# Side-chain swaps in a minibinder for a Chloracidobacterium peroxiredoxin

This site on a peroxiredoxin family protein from Chloracidobacterium poses a mixed chemical problem. Its loops present nonpolar side chains alongside backbone groups that need hydrogen-bond partners, with charged residues nearby. A binder must cover the former while compensating polar groups for the water they lose.

Target sequence: MVQKVQKQGDPVEFLLPTPNGSPLDAEQLRGKAVLLCFTAHGSPLMRLLLRQMNTIADNHPQVTLCLVLTNSTQPRDRDFISDADLKTWRDQLHLTYPVARDPRGNLLFQRLNLSVIPSFVLLRKDGTVAVKREGLDLTTTLAEQMRADLLRVVQPD

Starting minibinder, 86 residues: LTEKEEKAVDTVVEVILAKIKLGIILDPDDINAELAKHPFSDEIKQAIKDKLANSGKPIRVRYKDGILTVKPKDGKFKIVYKLLPN

This is the structural model for those sequences.
Amino acid sequence: MVQKVQKQGDPVEFLLPTPNGSPLDAEQLRGKAVLLCFTAHGSPLMRLLLRQMNTIADNHPQVTLCLVLTNSTQPRDRDFISDADLKTWRDQLHLTYPVARDPRGNLLFQRLNLSVIPSFVLLRKDGTVAVKREGLDLTTTLAEQMRADLLRVVQPD
Amino acid sequence: LTEKEEKAVDTVVEVILAKIKLGIILDPDDINAELAKHPFSDEIKQAIKDKLANSGKPIRVRYKDGILTVKPKDGKFKIVYKLLPN
């Protein structure tokens, strides 16, 4: 299946499965500033990412955070995680934001022209991309790097 | 900074870079733990972080089924992970 390329300036469309059955739906997120955080279960950077996301949640409560895992849903793949194991992992970590799936990056990650994890996409209230960033920094927090952008997307237009 | 302080900065920068290359340091808490071994002022800690951001060469580490890359770029010390193809 040929993956659609995301047009610059257009609202991002997506419908991402979750382990609970209710999908993460771009249309349900309209009107909210959204930070999509892409990663994979098993990434060596997961602990760092979750701390950065938790800091953003604390400092910027008007921004809706979503964690998106690129792990495969196919049991034979090296990066497979089942919905049951994912729910257990999420619950053990007491995550305050939804966890959604983008298996092998085929639903959204690749369409946004992302290739490494963690990656971050900040959506404006109208669903357009405000910021796209790849990676974390070992000396500066994500909250510091994105402060101006995070403050801007929650302002009234 | 004094000459003694500059030498200490260079030494700790080299230790941190070596530990990143070995996969021992993978996040800012690991860096902060390394810095905490010394009675450094905030100025010296910042000098170390600035030198790391300007160290010049990417470090690539194989980690499980992917490549961890640490890149000094634009005054930052960026880290990413890319899964290898099946």

All structures and outcomes here are predictions from a structural model, plausible but untested by experiment.

In the starting complex, the binder's third strand forms backbone hydrogen bonds with target Ile117, Leu136 and Leu138, while binder Asp27, Asp29 and Asp30 form salt bridges with target Arg47 and Arg51. Each trial applies one or more swaps to the baseline, the best design so far, and is judged against it. Swaps always name binder positions.

## The third strand and its neighbours

In trial 1, predicted affinity for the I24E+I79V variant goes down. Binder Ile24 lies in a loop without lasting target contact, whereas Ile79, on the third strand, rests against target Leu45, Leu136 and Leu138. A shorter valine may fill that space less well, but the variant cannot be placed reliably, and either swap could be responsible.

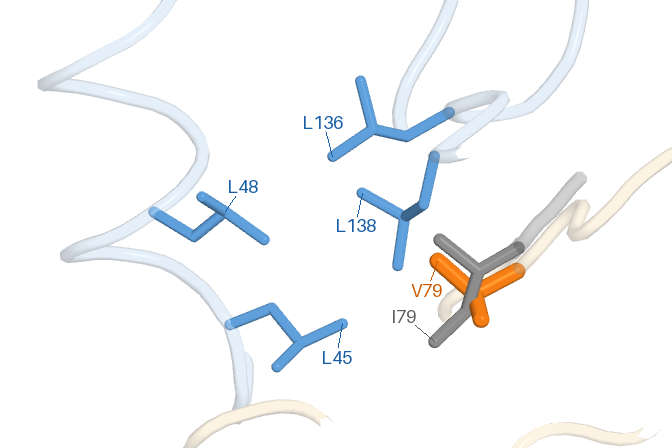
The I79V swap, with the old side chain gray, the new one orange, and target Leu45, Leu48, Leu136 and Leu138 blue. Here and below, any dashes link polar atoms that lie close in one sampled model; the discussion ignores those that don't recur across predictions.

With P28L+F77Y, trial 2, the binder is expected to bind far less tightly. Pro28, in its second helix, meets target Leu48 and Leu138, and Phe77, on its third strand, meets target Leu138 and Thr139. Both swaps add bulk and might crowd this region, although the variant's position is too uncertain to tell. The starting design remains the baseline.

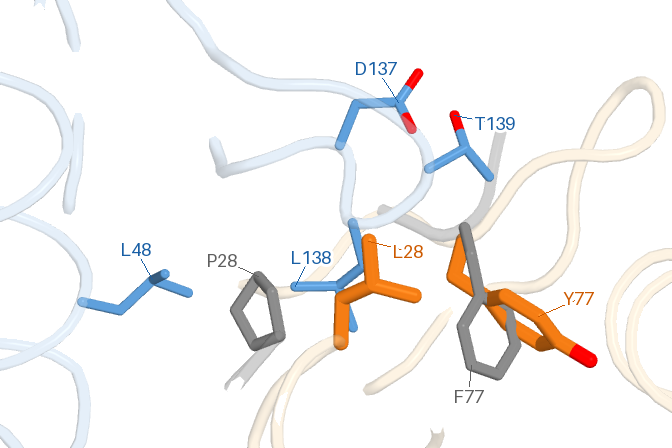
P28L+F77Y beside target Leu48, Asp137, Leu138 and Thr139.

In trial 3, K64P+V80I appears to improve predicted binding and becomes the baseline. Binder loop residue 64 trades a faint contact with target Gly42 for one with Arg78, and strand residue 80 stays against target Val116. Binder Leu83 gains contact with target Ile117. Proline may restrain the loop usefully, but this trial cannot divide the credit.

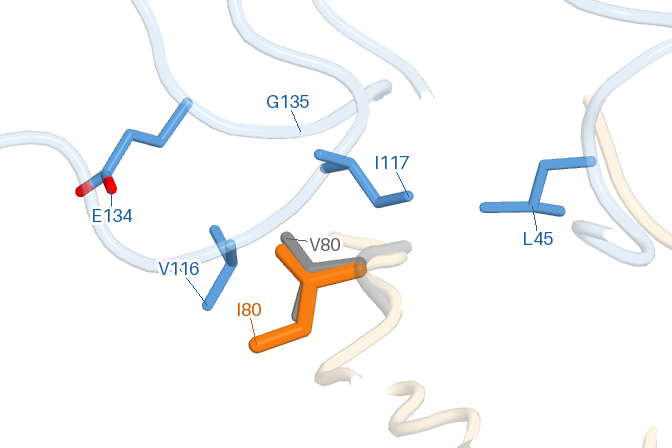
V80I beside target Val116, Ile117 and Gly135.

As modelled in trial 4, F77L appears to boost binding and is carried forward. Leucine keeps phenylalanine's backbone hydrogen bonds to target Asp137 and Leu138, along with its packing against Leu138, while binder Asp65 loses its packing against target Arg78. These contacts do not explain the gain; a smaller aliphatic group may simply fit more easily.

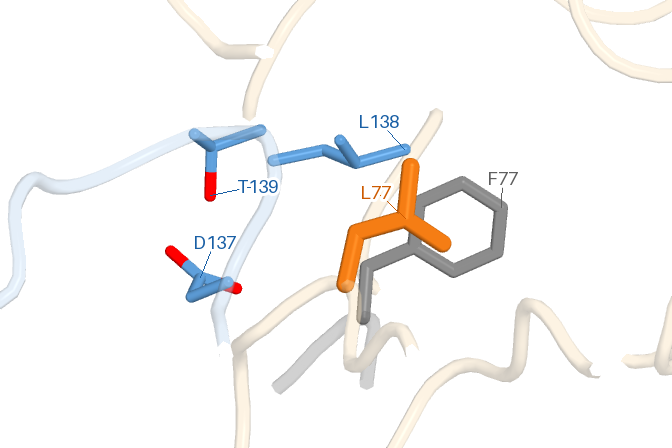
F77L beside target Asp137, Leu138 and Thr139.

For the K78M+L84V variant, trial 5, computed affinity stays roughly level, and the baseline is retained. On the binder's third strand, methionine replaces Lys78's hydrogen bond to the backbone of target Glu134 with packing along Gly135, Leu136 and Asp137, possibly an even trade. Near the binder's C-terminus, residue 84 loses a marginal contact with target Arg104.

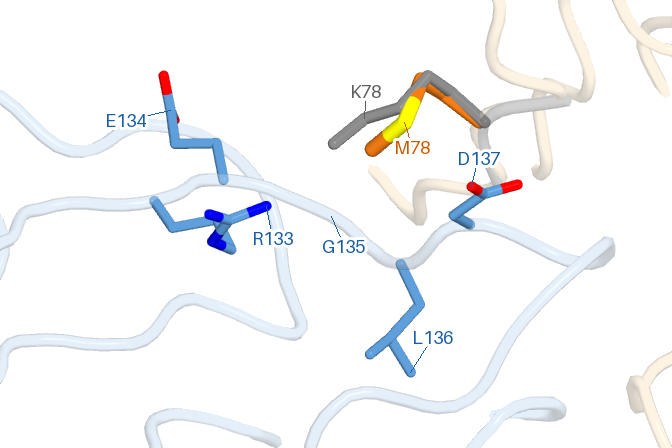
K78M beside target Arg133 through Asp137.

## Around target Pro44 and Leu45

If the binder takes on L26D, as in trial 6, its predicted engagement is severely impaired. Binder Leu26, in a loop, lightly brushes target Pro44, Leu45, Leu48 and Leu138. Aspartate instead forms a salt bridge with target Arg47. That pairing probably cannot repay the cost of placing a charge beside a nonpolar patch and the binder's existing aspartates. The swap is dropped.

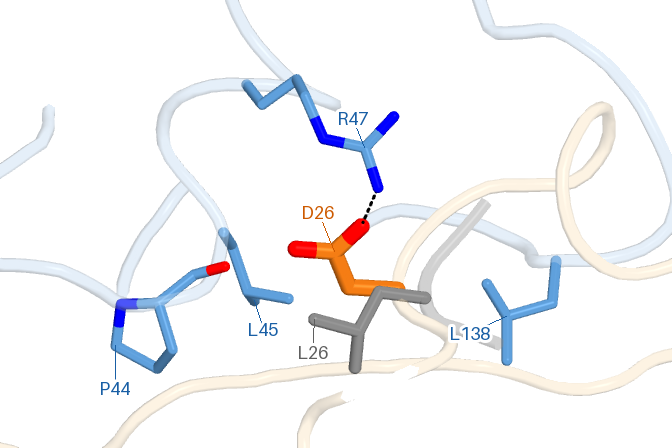
L26D beside target Pro44, Leu45, Arg47 and Leu138.

In trial 7, predicted affinity for Y63A+L68H goes down sharply, so the baseline stands. Binder Tyr63, on the first strand, covers target Pro44, and binder Leu68, on the second, covers target Leu45. Removing the ring and introducing polar histidine plausibly strips that cover, but no dependable arrangement of the complex emerges to confirm this.

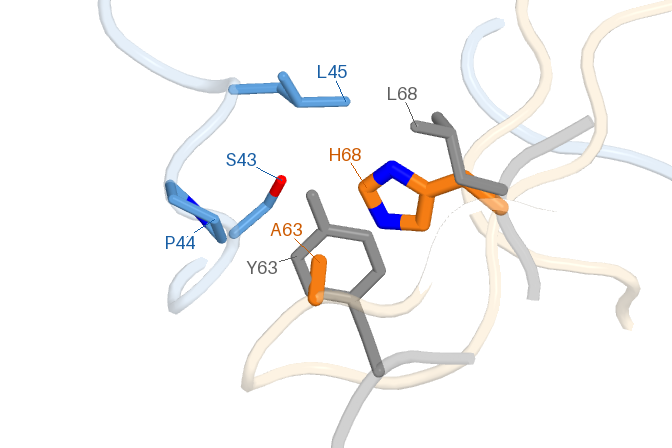
Y63A+L68H beside target Ser43, Pro44 and Leu45.

With P64K, trial 8, the binder is expected to bind less tightly. The restored lysine grazes target Gly42 in place of Arg78, and binder Ile20 and Leu83 lose contact with target Leu138 and Ile117, respectively. This reversal isolates a benefit from proline, which stays. Since neither residue makes much contact, the effect probably comes through loop shape.

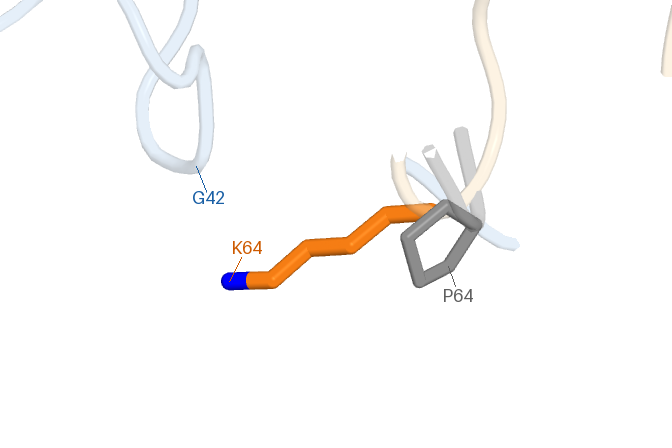
P64K beside target Gly42.

## The surfaces at target Leu138 and Arg78

In trial 9, I31W+K78I appears to impair modelled binding and is set aside. In the binder's second helix, Ile31 meets target Leu138, whereas tryptophan meets Thr139. Binder Val70 and Ile79 also lose contact with target Leu138, suggesting that the large ring disturbs their packing. However, binder residue 78 also trades its hydrogen bond for contact with target Gly135 and Asp137, so the cause is unresolved.

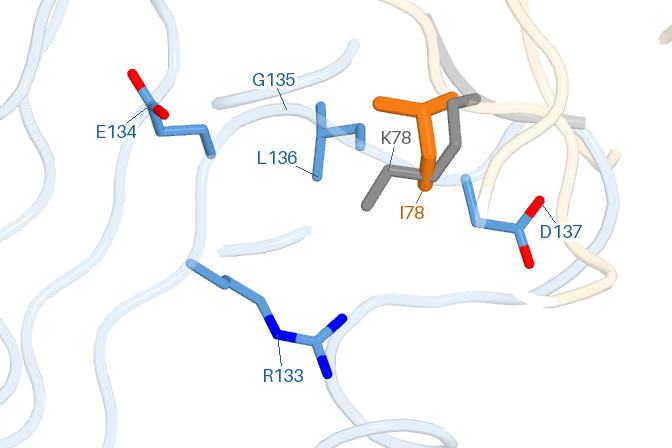
K78I beside target Glu134, Gly135 and Asp137.

As computed in trial 10, D65L+I80V appears to boost binding, giving a new baseline. Binder Asp65 only skims target Arg78, but leucine at this loop position lies against target Gly42, Arg78 and Asp79. Binder residue 80 returns to valine and still meets target Val116. The broader loop contact is a plausible cause, since even charged residues offer nonpolar carbon surface, though neither swap is tested alone.

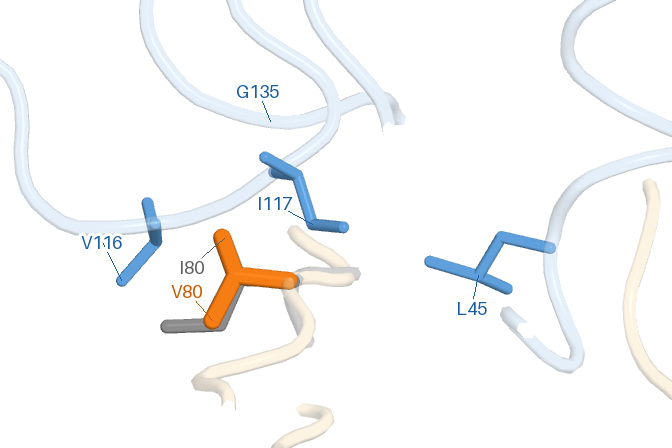
I80V beside target Leu45, Val116, Ile117 and Gly135.

For A18K+L26D, trial 11, predicted affinity falls far below that of the baseline, which is kept. Position 18, in the binder's first helix, has no persistent target contact before or after. Binder Asp26 again exchanges light nonpolar contacts for a salt bridge with target Arg47. Given trial 6, L26D could account for the loss by itself.

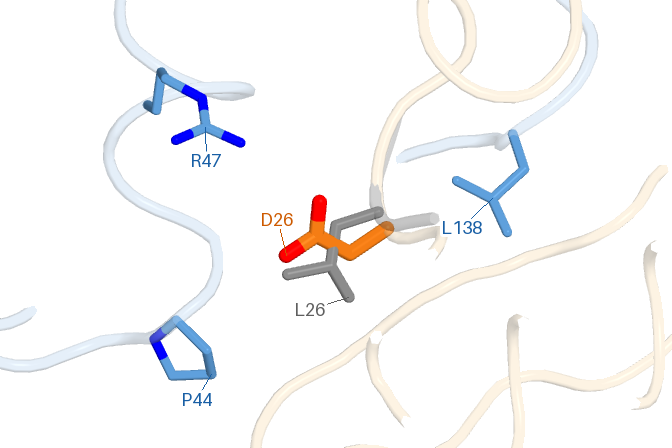
L26D beside target Pro44, Arg47 and Leu138.

## The target's proline and leucine patch

If the binder takes on I20L+I79V, trial 12, its engagement is predicted to weaken. In the first helix, Leu20 reaches target Leu138 only marginally, where isoleucine sits against it. Binder Val79 keeps isoleucine's partners and backbone hydrogen bonding, while binder Leu65 loses target Gly42. Looser nonpolar packing may be responsible, and neither swap is kept.

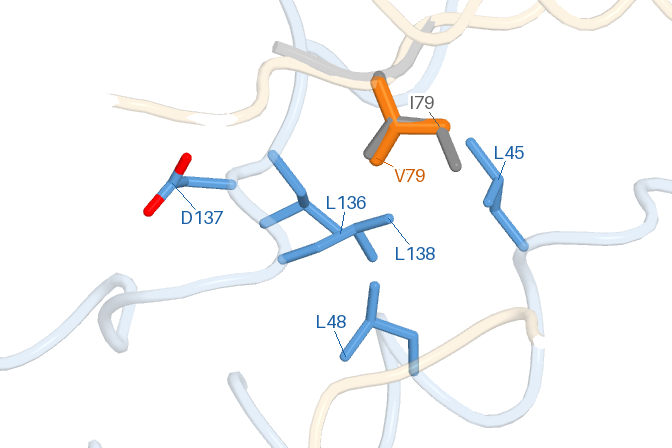
I79V beside target Leu45, Leu136 and Leu138.

In trial 13, predicted affinity for I31F+I79V goes down, leaving the baseline unchanged. Like tryptophan, phenylalanine at binder position 31 meets target Thr139 instead of Leu138, and binder Val70 again loses target Leu138. Binder Val79 retains its contacts and adds target Asp137. Aromatic bulk at position 31 may fit poorly, but the valine could also contribute.

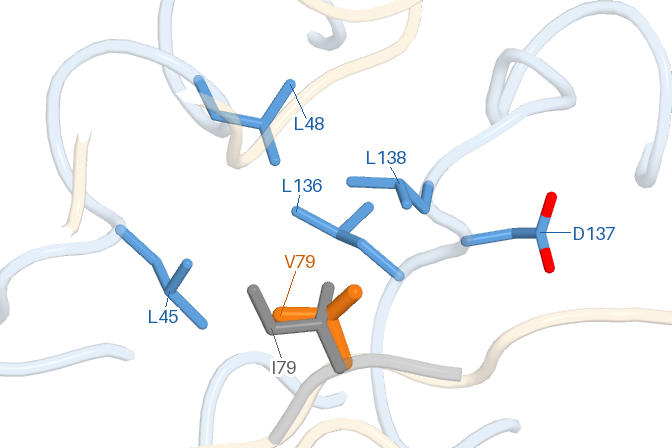
I79V beside target Leu45, Leu136, Asp137 and Leu138.

With Y63M, trial 14, the binder is expected to bind less tightly, so tyrosine stays. Methionine still meets target Pro44, but binder Leu65 loses target Asp79. A flat aromatic ring probably suits the proline, and supports the adjoining binder loop, better than a flexible chain does.

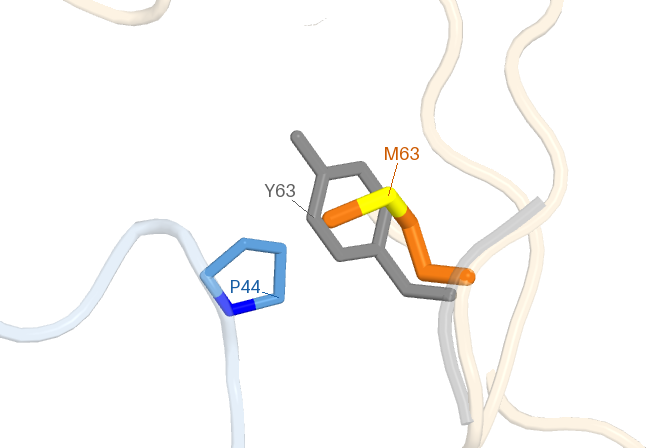
Y63M beside target Pro44.

In trial 15, I20L+L77F appears to impair predicted binding and is not adopted. Both positions keep contact with target Leu138, and phenylalanine adds Thr139. However, binder Asp27 loses its salt bridge with target Arg47, and binder Leu65 loses target Gly42. The result agrees with trial 4's preference for leucine at position 77, although I20L may share responsibility.

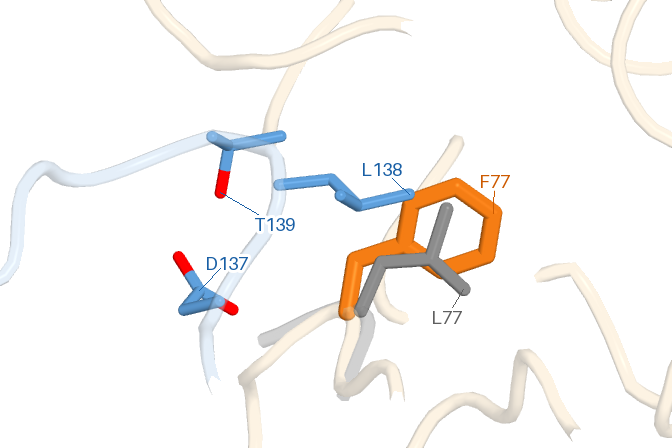
L77F beside target Asp137, Leu138 and Thr139.

## The whole interface

The best design comes from trial 10. It carries K64P+D65L+F77L and is predicted to bind far better than the starting design.

Final sequence: LTEKEEKAVDTVVEVILAKIKLGIILDPDDINAELAKHPFSDEIKQAIKDKLANSGKPIRVRYPLGILTVKPKDGKLKIVYKLLPN

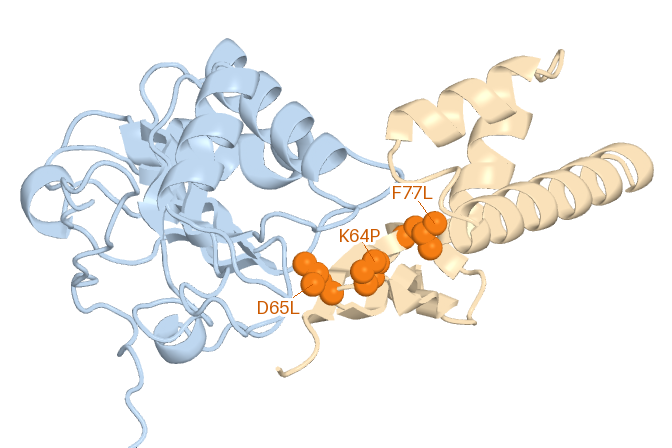
The final complex, with the target pale blue, the binder pale orange and the side chains changed by K64P+D65L+F77L as orange spheres.

The predictions favor a binder whose third strand hydrogen-bonds to the target backbone through positions 77, 79 and 81. Aliphatic side chains surround target Leu138, with leucine preferred to phenylalanine at binder position 77 and, on the less certain evidence of paired swaps, isoleucine at 20, 31 and 79. Binder Tyr63 and Leu68 cover target Pro44 and Leu45, and the loop between them does best with proline at 64 and probably leucine at 65. Binder aspartates 27, 29 and 30 complement target Arg47 and Arg51, though they are never varied.

The predictions disfavor aspartate in place of binder Leu26, despite its salt bridge, and loss of the ring at position 63. More tentatively, they disfavor aromatic bulk at 31 and a shorter side chain at 79. This target appears to reward closely fitted nonpolar side chains around a paired strand, with charge kept off its leucine patch.